Antibody variants against a DUF2203 domain-containing protein

The binder, an antibody Fv, covers a surface of a DUF2203 domain-containing protein made of helices, short strands and loops, where hydrophobic side chains lie among charged ones. All structures and effects on binding described here are computed predictions, not laboratory measurements.

Target sequence: MGSTQGFARLFTVEEANALIPGLRPVVEELLGTFREIRAEIEEAAGQAKLPLGSPELGKHLEERAVAPRLFDKVKRLIERIHSNGCLVNGPEAGLIDFPCLFNNEIVFLCWKYGEPGIGYWHRIPDGFAGRQPLLDLSSPEEGARVH

Starting antibody: VH: EVQLVESGGGLVQPGGSLRLSCAASGFTPFKPNMNWVRQAPGKGLEWVGEIINEFAAYTTHYAESVKGRFTISRDDSKNSLYLQMNSLKTEDTAVYYCARADSYFWDEDGAPPSLNPWGQGTTVTVSS VL: DIVMTQTPLSLSVTPGQPASISCKSSQSLLLSNGKSYLNWVLQKPGQSPQRLIYEASNRASGVPDRFSGSGSGTDFTLKISRVEAEDVGVYYCMQNYKIYTFGQGTKLEIK

Modelled complex:
């Protein structure tokens, strides 16, 4: 691990919040691209009468001009998000994690597409399911689940 | 259909090292999170560790019983997962399975993935 | 860690009769999306584990409809409406709410 435990950057809440307006349209486009990919795979599988996961379907998709372009688009969108130092934990759900140093522990500040800003955090092993409201990281609040 | 095949199991003395491999086949649009799970003779299933996909920078997590001794890595260009086991103990004797996070169920709500499929397992025996 | 507790640990059933296995988690597995992150896994003799049920009640592809899962939060049940010879093996519940932990297993045998 590097000096930041393998993360490109550690964030404060203010720094992470400052990125969200610029990230919002990138994540929106990412979600739309995943929907297109899912539709393409399902259409190709149905037309070819192939199971999802079959190697033949993968080759079939590579031969369709649309699928390779969509795969490349996802990779570029992910690279744009990563270039800010944050991670894509659930790409189809629009989950973005910001590494943050808290009491000598690295945690993730957690943002889901559609939320107005950073409102939650979690320990790395806890994931989205274990996220807690962000009121004061020095005094973690009782967890509340967010719909 | 996606298939997983483990290899590299064998007999090793306590304190020794062994490297397991897991080869994935079949199509996935993106390479998923991967896991190692083990089963000691006559015992239940025990999660060993995971390696996350490229979108979360390949971070790894380990069960406390193996931290510092085991290292998970992957090579997505070869559809391969690895488990490097060092400082082996007799209690590490088990069948080792790889298991994939289920990427075919793209959960728009960010739910943690289930494990499917599982490999056939490879046997590691640690004894003098 | 989330502790998963199965009961019974062993079950002997006459063919054609129902079977029921309970799994309890040390904390809720229910996420705000309304889903409970509980799986049932079967390991038949000499075989690798295979997923039967995910999200508490959804059957995996190819799993016969005599298998059903129910429950939410902390209490879960796997039911087999009519046990067949090929159902022998060890049944594990597994949570995927926070990493992965397994119950102790329930060995199903035919009388």
């Amino acid at each position: 691990m590097g000096s930041t435990q393998g993360f490109a950057r550690l964030f404060t809440v203010e720094e992470a919040n400052a990125l969200i307006p610029g990230l919002r349209p990138v994540v929106e486009e990412l979600l739309g691209t995943f929907r297109e990919i899912r539709a393409e795979i399902e259409e190709a599988a149905g037309q070819a009468k192939l199971p999802l996961g079959s190697p033949e379907l993968g080759k079939h998709l590579e031969e369709r001009a649309v699928a390779p372009r969509l795969f490349d688009k996802v990779k570029r969108l992910i690279e744009r998000i990563h270039s800010n130092g944050c991670l894509v934990n659930g790409p189809e759900a629009g989950l973005i994690d910001f590494p943050c140093l808290f009491n000598n522990e690295i945690v993730f500040l957690c943002w889901k597409y559609g939320e107005p800003g950073i409102g939650y955090w979690h320990r790395i092993p806890d994931g989205f399911a274990g996220r807690q409201p962000l009121l004061d990281l020095s005094s973690p609040e009782e967890g509340a689940r967010v719909h | 259909e996606v298939q997983l095949v483990e290899s590299g199991g064998g007999l090793v003395q306590p304190g020794g090292s062994l490297r397991l491999s897991c080869a994935a086949s079949g199509f996935t649009p993106f390479k998923p999170n991967m896991n190692w799970v083990r089963q000691a003779p006559g015992k239940g299933l025990e999660w060993v560790g995971e390696i996350i996909n490229e979108f979360a920078a390949y971070t790894t997590h380990y069960a406390e019983s193996v931290k510092g001794r085991f290292t998970i890595s992957r090579d997505d260009s070869k559809n391969s997962l690895y488990l490097q086991m060092n400082s082996l103990k007799t209690e590490d004797t088990a069948v080792y399975y790889c298991a994939r996070a289920d990427s075919y169920f793209w959960d728009e709500d960010g739910a943690p993935p289930s494990l499917n499929p599982w490999g056939q397992g490879t046997t590691v025996t640690v004894s003098s | 860690d989330i502790v998963m507790t199965q009961t019974p640990l062993s079950l002997s059933v006459t063919p054609g009769q129902p079977a029921s296995i309970s799994c309890k988690s040390s904390q809720s597995l229910l996420l705000s999306n309304g889903k409970s992150y509980l799986n049932w896994v079967l390991q038949k003799p000499g075989q690798s584990p295979q997923r039967l049920i995910y999200e508490a009640s959804n059957r995996a592809s190819g799993v016969p409809d005599r298998f059903s899962g129910s429950g939410s939060g902390t209490d879960f049940t796997l039911k087999i409406s009519r046990v067949e010879a090929e159902d022998v093996g060890v049944y594990y519940c597994m949570q995927n709410y926070k990493i992965y932990t397994f119950g102790q297993g329930t060995k199903l045998e035919i009388k």

Numbering runs sequentially along each chain, not by an antibody scheme. Binder residues are marked heavy-chain or light-chain; all others are the target's. The reference is the best design so far, initially the starting antibody.

1. Heavy-chain Asp107 in CDR-H3 grazes Ala93, and light-chain Leu31 in CDR-L1 rests on loop residue Ala129. With heavy-chain Asp107→Ser and light-chain Leu31→Arg, does predicted binding match, exceed or fall short of the reference? It falls far short. No reliable pose emerges, and both changes are dropped. A charge may suit the small nonpolar Ala129 poorly.

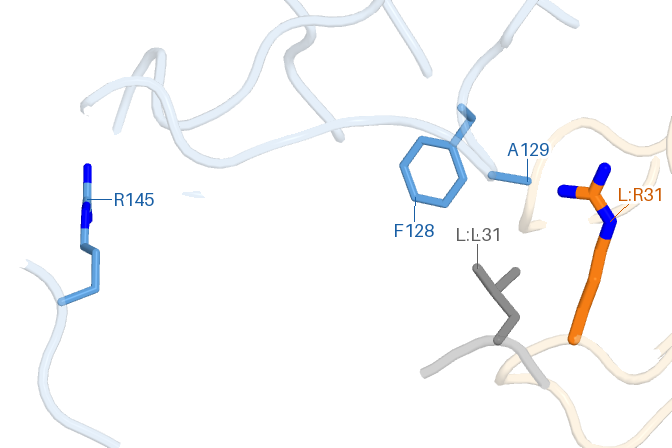
Light-chain Leu31→Arg near Phe128, Ala129 and Arg145, with the old side chain gray, the new one orange and target residues blue. The close-ups each come from a single predicted structure, whose polar contacts are dashed; a bond that most other predictions lack is treated as absent in the text.

2. Heavy-chain Ala56 in CDR-H2 brushes strand residues Leu87 and Val88. Heavy-chain Tyr104 in CDR-H3 lies against Leu52 and Gly53, hydrogen-bonding to the latter's backbone. How do heavy-chain Ala56→Arg and Tyr104→Phe affect predicted binding? Hardly at all, so the reference stays. The arginine hydrogen-bonds to Asn89 and pairs with Asp97, while the phenylalanine touches Ile41, Leu52 and Gly53. Losing the tyrosine's hydrogen bond and the salt bridge from heavy-chain Glu54 to Lys75 may offset these gains.

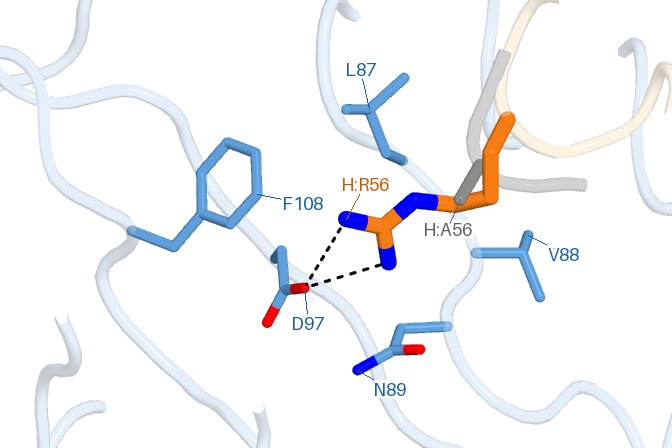
Heavy-chain Ala56→Arg near Leu87, Val88, Asn89 and Asp97.

3. Heavy-chain Phe55 in CDR-H2 nestles among Val74, Ile78, Val88 and Pro91, its backbone hydrogen-bonded to His82 and Val88. Light-chain Ser32 in CDR-L1 has no lasting contact. Can a variant with heavy-chain Phe55→Ile and light-chain Ser32→Arg out-bind the reference? No, it is predicted to do far worse and is set aside. Its placement is uncertain. Isoleucine may fill this hydrophobic site less well than a ring, though the arginine could also contribute.

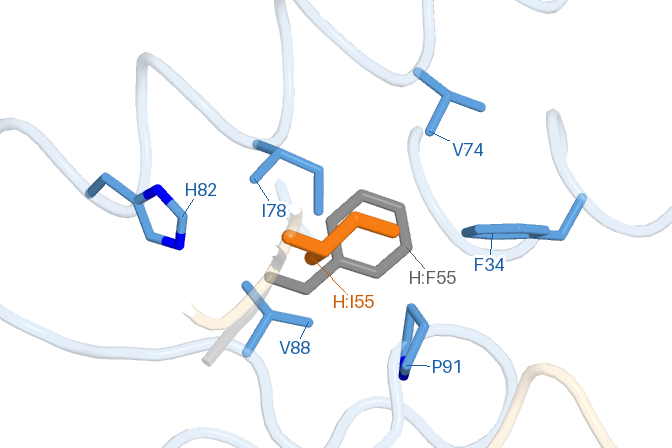
Heavy-chain Phe55→Ile, overlaid on the earlier pose, among Val74, Ile78, Val88 and Pro91.

4. Heavy-chain Ile52 in CDR-H2 makes no consistent contact, whereas heavy-chain Tyr104 meets Leu52 and Gly53. After heavy-chain Ile52→Met and Tyr104→Lys, how well is the antibody expected to bind? Probably better than before, and this variant becomes the reference. The methionine only grazes Asn89, the lysine finds no regular partner, and heavy-chain Glu108 loses its salt bridge to Arg38. These contacts do not explain the gain.

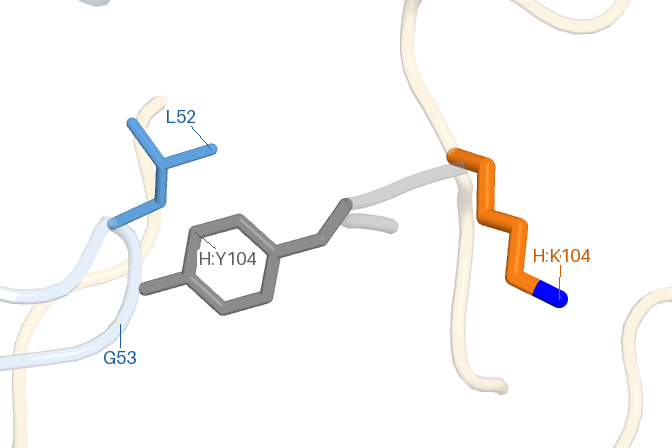
Heavy-chain Tyr104→Lys beside Leu52 and Gly53.

5. Heavy-chain Phe30 in CDR-H1 sits against helix residues Phe34, Ile37, Phe71 and Val74, while heavy-chain Asp109 in CDR-H3 skims Phe128. Do heavy-chain Phe30→Met and Asp109→Gly leave predicted binding above, level with or below the reference? Far below, with no dependable pose, so neither is kept. Flexible methionine may replace the aromatic packing poorly, or glycine may loosen CDR-H3.

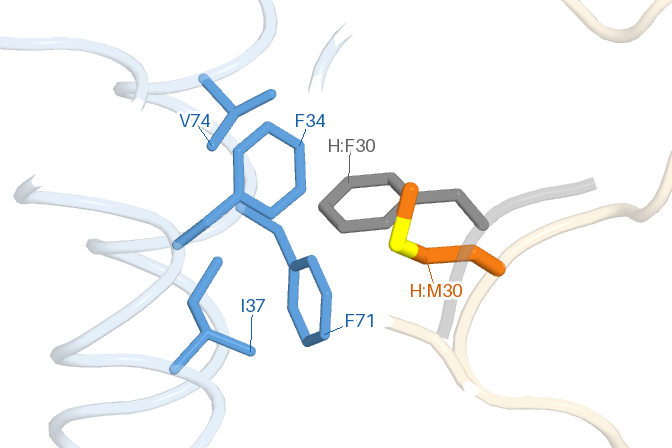
Heavy-chain Phe30→Met among Phe34, Ile37, Phe71 and Val74.

6. Heavy-chain Gly110 in CDR-H3 just reaches Leu95 and Phe128, and light-chain Ile99 in CDR-L3 leans on Pro125. How is modelled binding affected by heavy-chain Gly110→Phe and light-chain Ile99→Trp? Very negatively, and the reference stands. The antibody cannot be placed with confidence. Both changes add large rings, so crowding is a plausible cause.

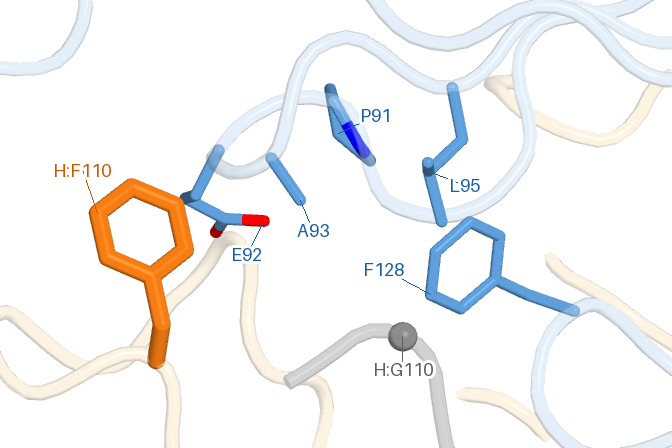
Heavy-chain Gly110→Phe, overlaid on the earlier pose, near Glu92, Leu95 and Phe128.

7. Heavy-chain Phe27 in CDR-H1 covers helix residues Gly58 and Leu61, and heavy-chain Trp106 in CDR-H3 contacts Arg38 and Leu52. Can heavy-chain Phe27→Leu with Trp106→Asp beat the reference? No, predicted binding falls far short, and the pair is discarded. No clear pose results. Leucine may cover the helix less fully, or aspartate may bring an unwelcome charge into an already acidic loop.

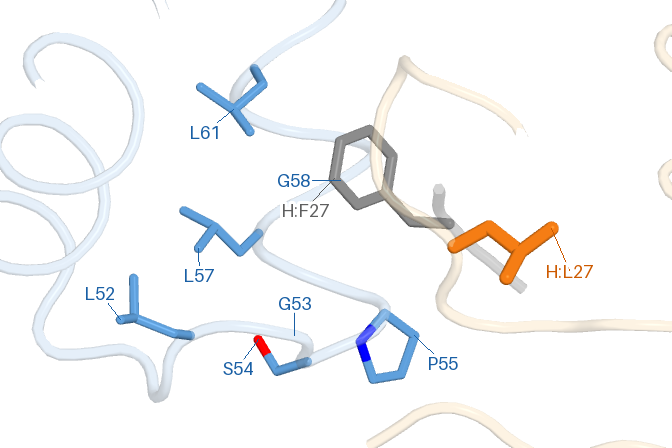
Heavy-chain Phe27→Leu near Gly53, Leu57, Gly58 and Leu61.

8. Heavy-chain Glu54 in CDR-H2 forms a salt bridge with Lys75, while heavy-chain Ala111 in CDR-H3 has no stable contact. After heavy-chain Glu54→Asp and Ala111→Ile, how well is the antibody predicted to bind? Probably about as well as before, so the reference is unchanged. The shorter aspartate gives up the bridge and brushes His82. The isoleucine grazes Ala129, which loses its contact with light-chain Leu31 and its hydrogen bond from light-chain Tyr97. The tie suggests that these interactions are not essential.

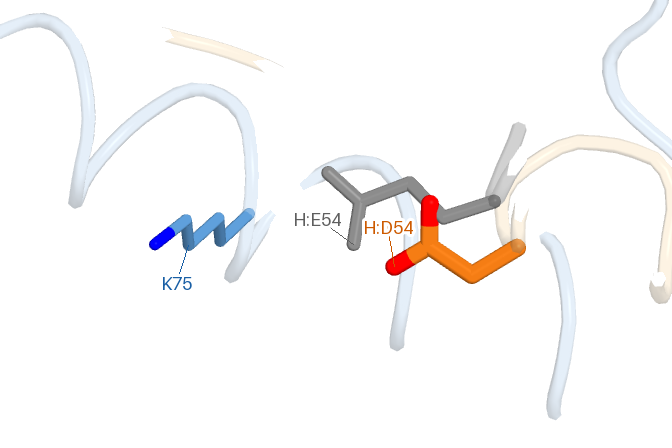
Heavy-chain Glu54→Asp beside Lys75.

9. Heavy-chain Pro29 in CDR-H1 touches Ile41. Light-chain Tyr97 in CDR-L3 rests on Ala129 and hydrogen-bonds to its backbone. Does a variant with heavy-chain Pro29→Thr and light-chain Tyr97→Ile retain, exceed or fall short of the reference's computed binding? It falls well short, lacks a trustworthy pose and is dropped. Proline may hold CDR-H1 in shape, and isoleucine lacks tyrosine's reach, so either change could explain the large loss.

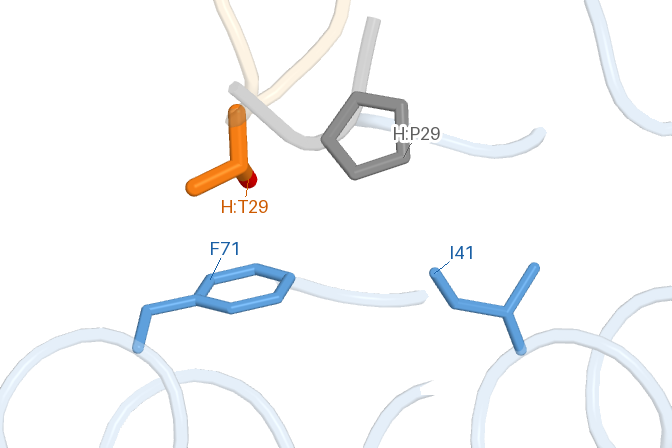
Heavy-chain Pro29→Thr, overlaid on the earlier pose, near Ile41 and Phe71.

10. Heavy-chain Glu54 pairs with Lys75, and heavy-chain Phe55 occupies the hydrophobic site around Ile78 and Val88. How do heavy-chain Glu54→Lys and Phe55→Met affect predicted binding? They weaken it greatly, and neither is carried forward. The pose is unresolved. The new lysine may repel Lys75, while methionine, like isoleucine earlier, offers no flat ring.

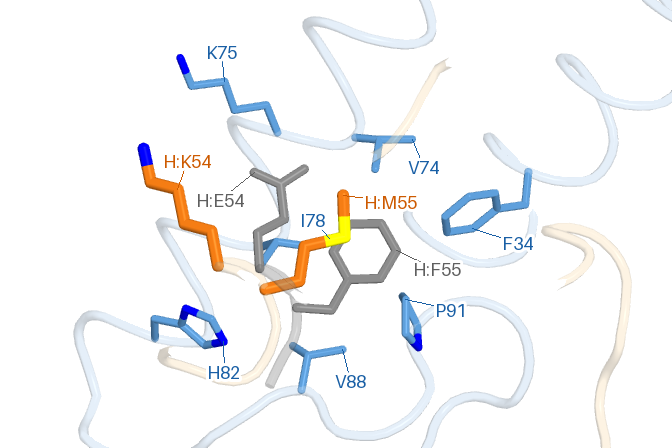
Heavy-chain Glu54→Lys and Phe55→Met near Val74, Lys75, Ile78 and Val88.

11. Light-chain Leu31 touches Ala129, and light-chain Lys98 in CDR-L3 lies against Asp126 in a salt bridge. Can a variant with light-chain Leu31→Tyr and Lys98→Arg out-bind the reference? No, the prediction is roughly a tie, and the reference remains. The tyrosine reaches Phe128 as well as Ala129, and the arginine preserves the bridge. Each probably does much the same job as its predecessor.

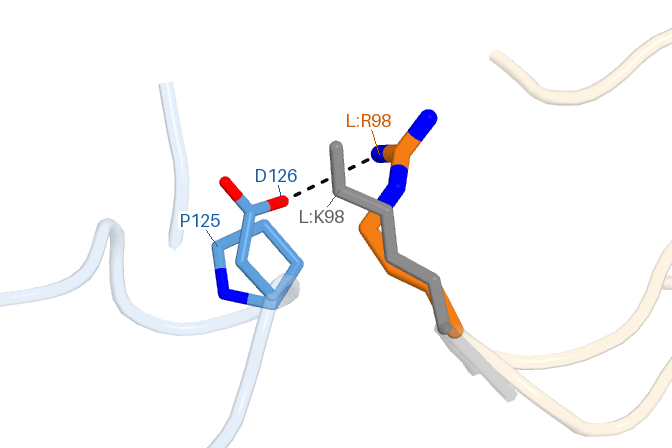
Light-chain Lys98→Arg beside Pro125 and Asp126.

12. Heavy-chain Phe27 lies over Gly58 and Leu61, and light-chain Lys98 pairs with Asp126. After heavy-chain Phe27→Leu and light-chain Lys98→Tyr, how well is the antibody expected to bind? Probably far less well, so both changes are left behind. No convincing pose appears. Tyrosine cannot form the salt bridge, and this second setback with the leucine hints that the phenylalanine matters, although it is never changed alone.

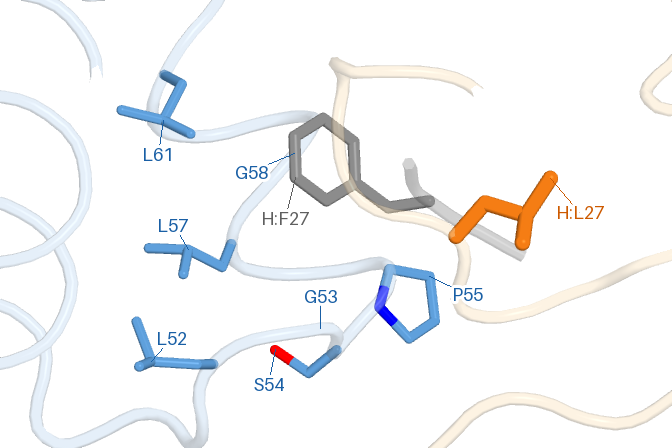
Heavy-chain Phe27→Leu beside Pro55, Leu57, Gly58 and Leu61.

13. Heavy-chain Trp106 contacts Arg38 and Leu52, and heavy-chain Asp107 now skims Glu92. With heavy-chain Trp106→Gly and Asp107→Ser, does predicted binding match, exceed or trail the reference? It exceeds it, making this the new reference. The glycine has no persistent contact, the serine lightly touches the stretch from Asn89 to Glu92, and light-chain Leu31 gains contact with Phe128. Removing bulk, or a negative charge near Glu92, may help CDR-H3 settle. This also shifts suspicion toward light-chain Leu31→Arg in round 1, and away from the mere loss of tryptophan in round 7.

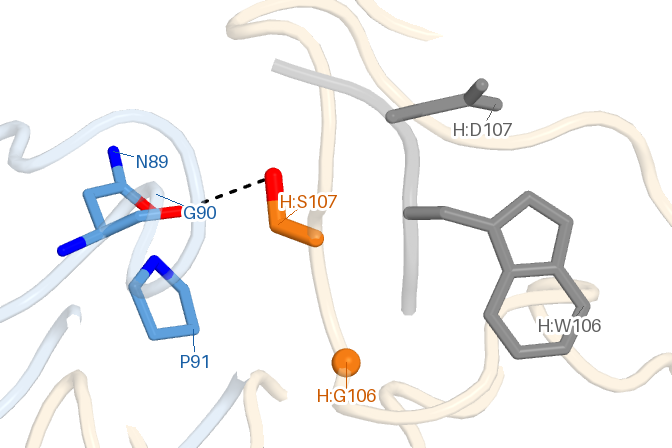
Heavy-chain Trp106→Gly and Asp107→Ser near Asn89, Gly90 and Pro91, with the earlier binder overlaid on the variant's pose.

14. Heavy-chain Ala57 in CDR-H2 only brushes His82 and Leu87, and light-chain Ile99 rests on Pro125. How is computed binding affected by heavy-chain Ala57→Arg and light-chain Ile99→Gly? Positively, and both are kept. The arginine lies against His82 and Leu87, and the glycine makes a backbone-to-backbone hydrogen bond with Pro125. Heavy-chain His61 also reaches Pro125 and the heavy-chain Gly106 backbone hydrogen-bonds to Glu92, though light-chain Leu31 leaves Phe128. Arginine's length probably adds packing while glycine allows a closer approach, but their shares cannot be separated.

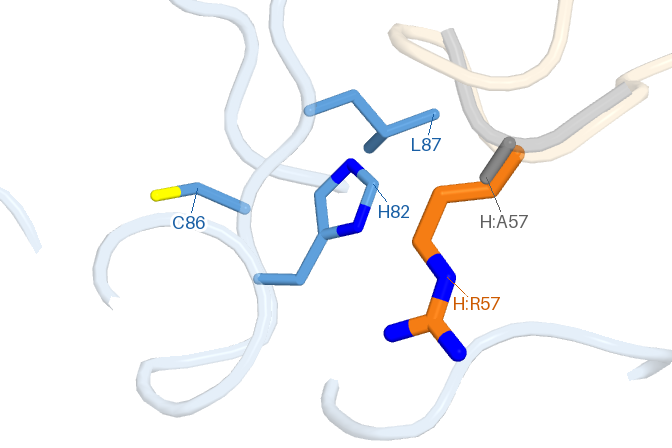
Heavy-chain Ala57→Arg near His82, Cys86 and Leu87.

The best design overall comes from round 14 and is predicted to bind far better than the start. It carries heavy-chain Ile52→Met, Ala57→Arg, Tyr104→Lys, Trp106→Gly and Asp107→Ser, plus light-chain Ile99→Gly.

Final antibody: VH: EVQLVESGGGLVQPGGSLRLSCAASGFTPFKPNMNWVRQAPGKGLEWVGEIMNEFARYTTHYAESVKGRFTISRDDSKNSLYLQMNSLKTEDTAVYYCARADSKFGSEDGAPPSLNPWGQGTTVTVSS VL: DIVMTQTPLSLSVTPGQPASISCKSSQSLLLSNGKSYLNWVLQKPGQSPQRLIYEASNRASGVPDRFSGSGSGTDFTLKISRVEAEDVGVYYCMQNYKGYTFGQGTKLEIK

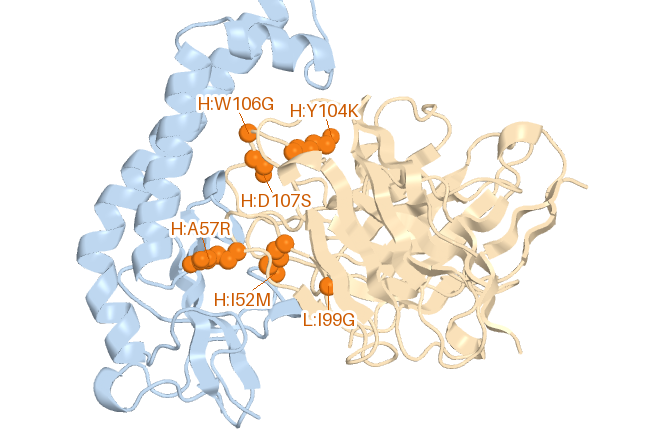
The whole final complex, with the target pale blue, the binder pale orange and side chains that differ from the start as orange spheres.

Against this target, the predictions favor aromatic rings on the hydrophobic helical surface: heavy-chain Phe27 by Leu61, heavy-chain Phe30 by Phe34 and Phe71, and heavy-chain Phe55 by Ile78, its backbone bonded to Val88. Heavy-chain Pro29 and the untested heavy-chain Phe105 add packing around Ile41. On the light-chain side, they favor uncharged residues against Ala129 (leucine or tyrosine at 31, tyrosine at 97), lysine or arginine at 98 near Asp126, and glycine at 99 beside Pro125. They also favor a long side chain at heavy-chain 57, an acidic one at heavy-chain 54, and small neutral residues at heavy-chain 106 and 107.

The predictions disfavor replacing the CDR-H1 and CDR-H2 phenylalanines, placing large rings at heavy-chain 110 or light-chain 99, putting positive charge at heavy-chain 54 or light-chain 31, and adding an acid at heavy-chain 106. Because the changes come in pairs, each preference at a single position remains an inference.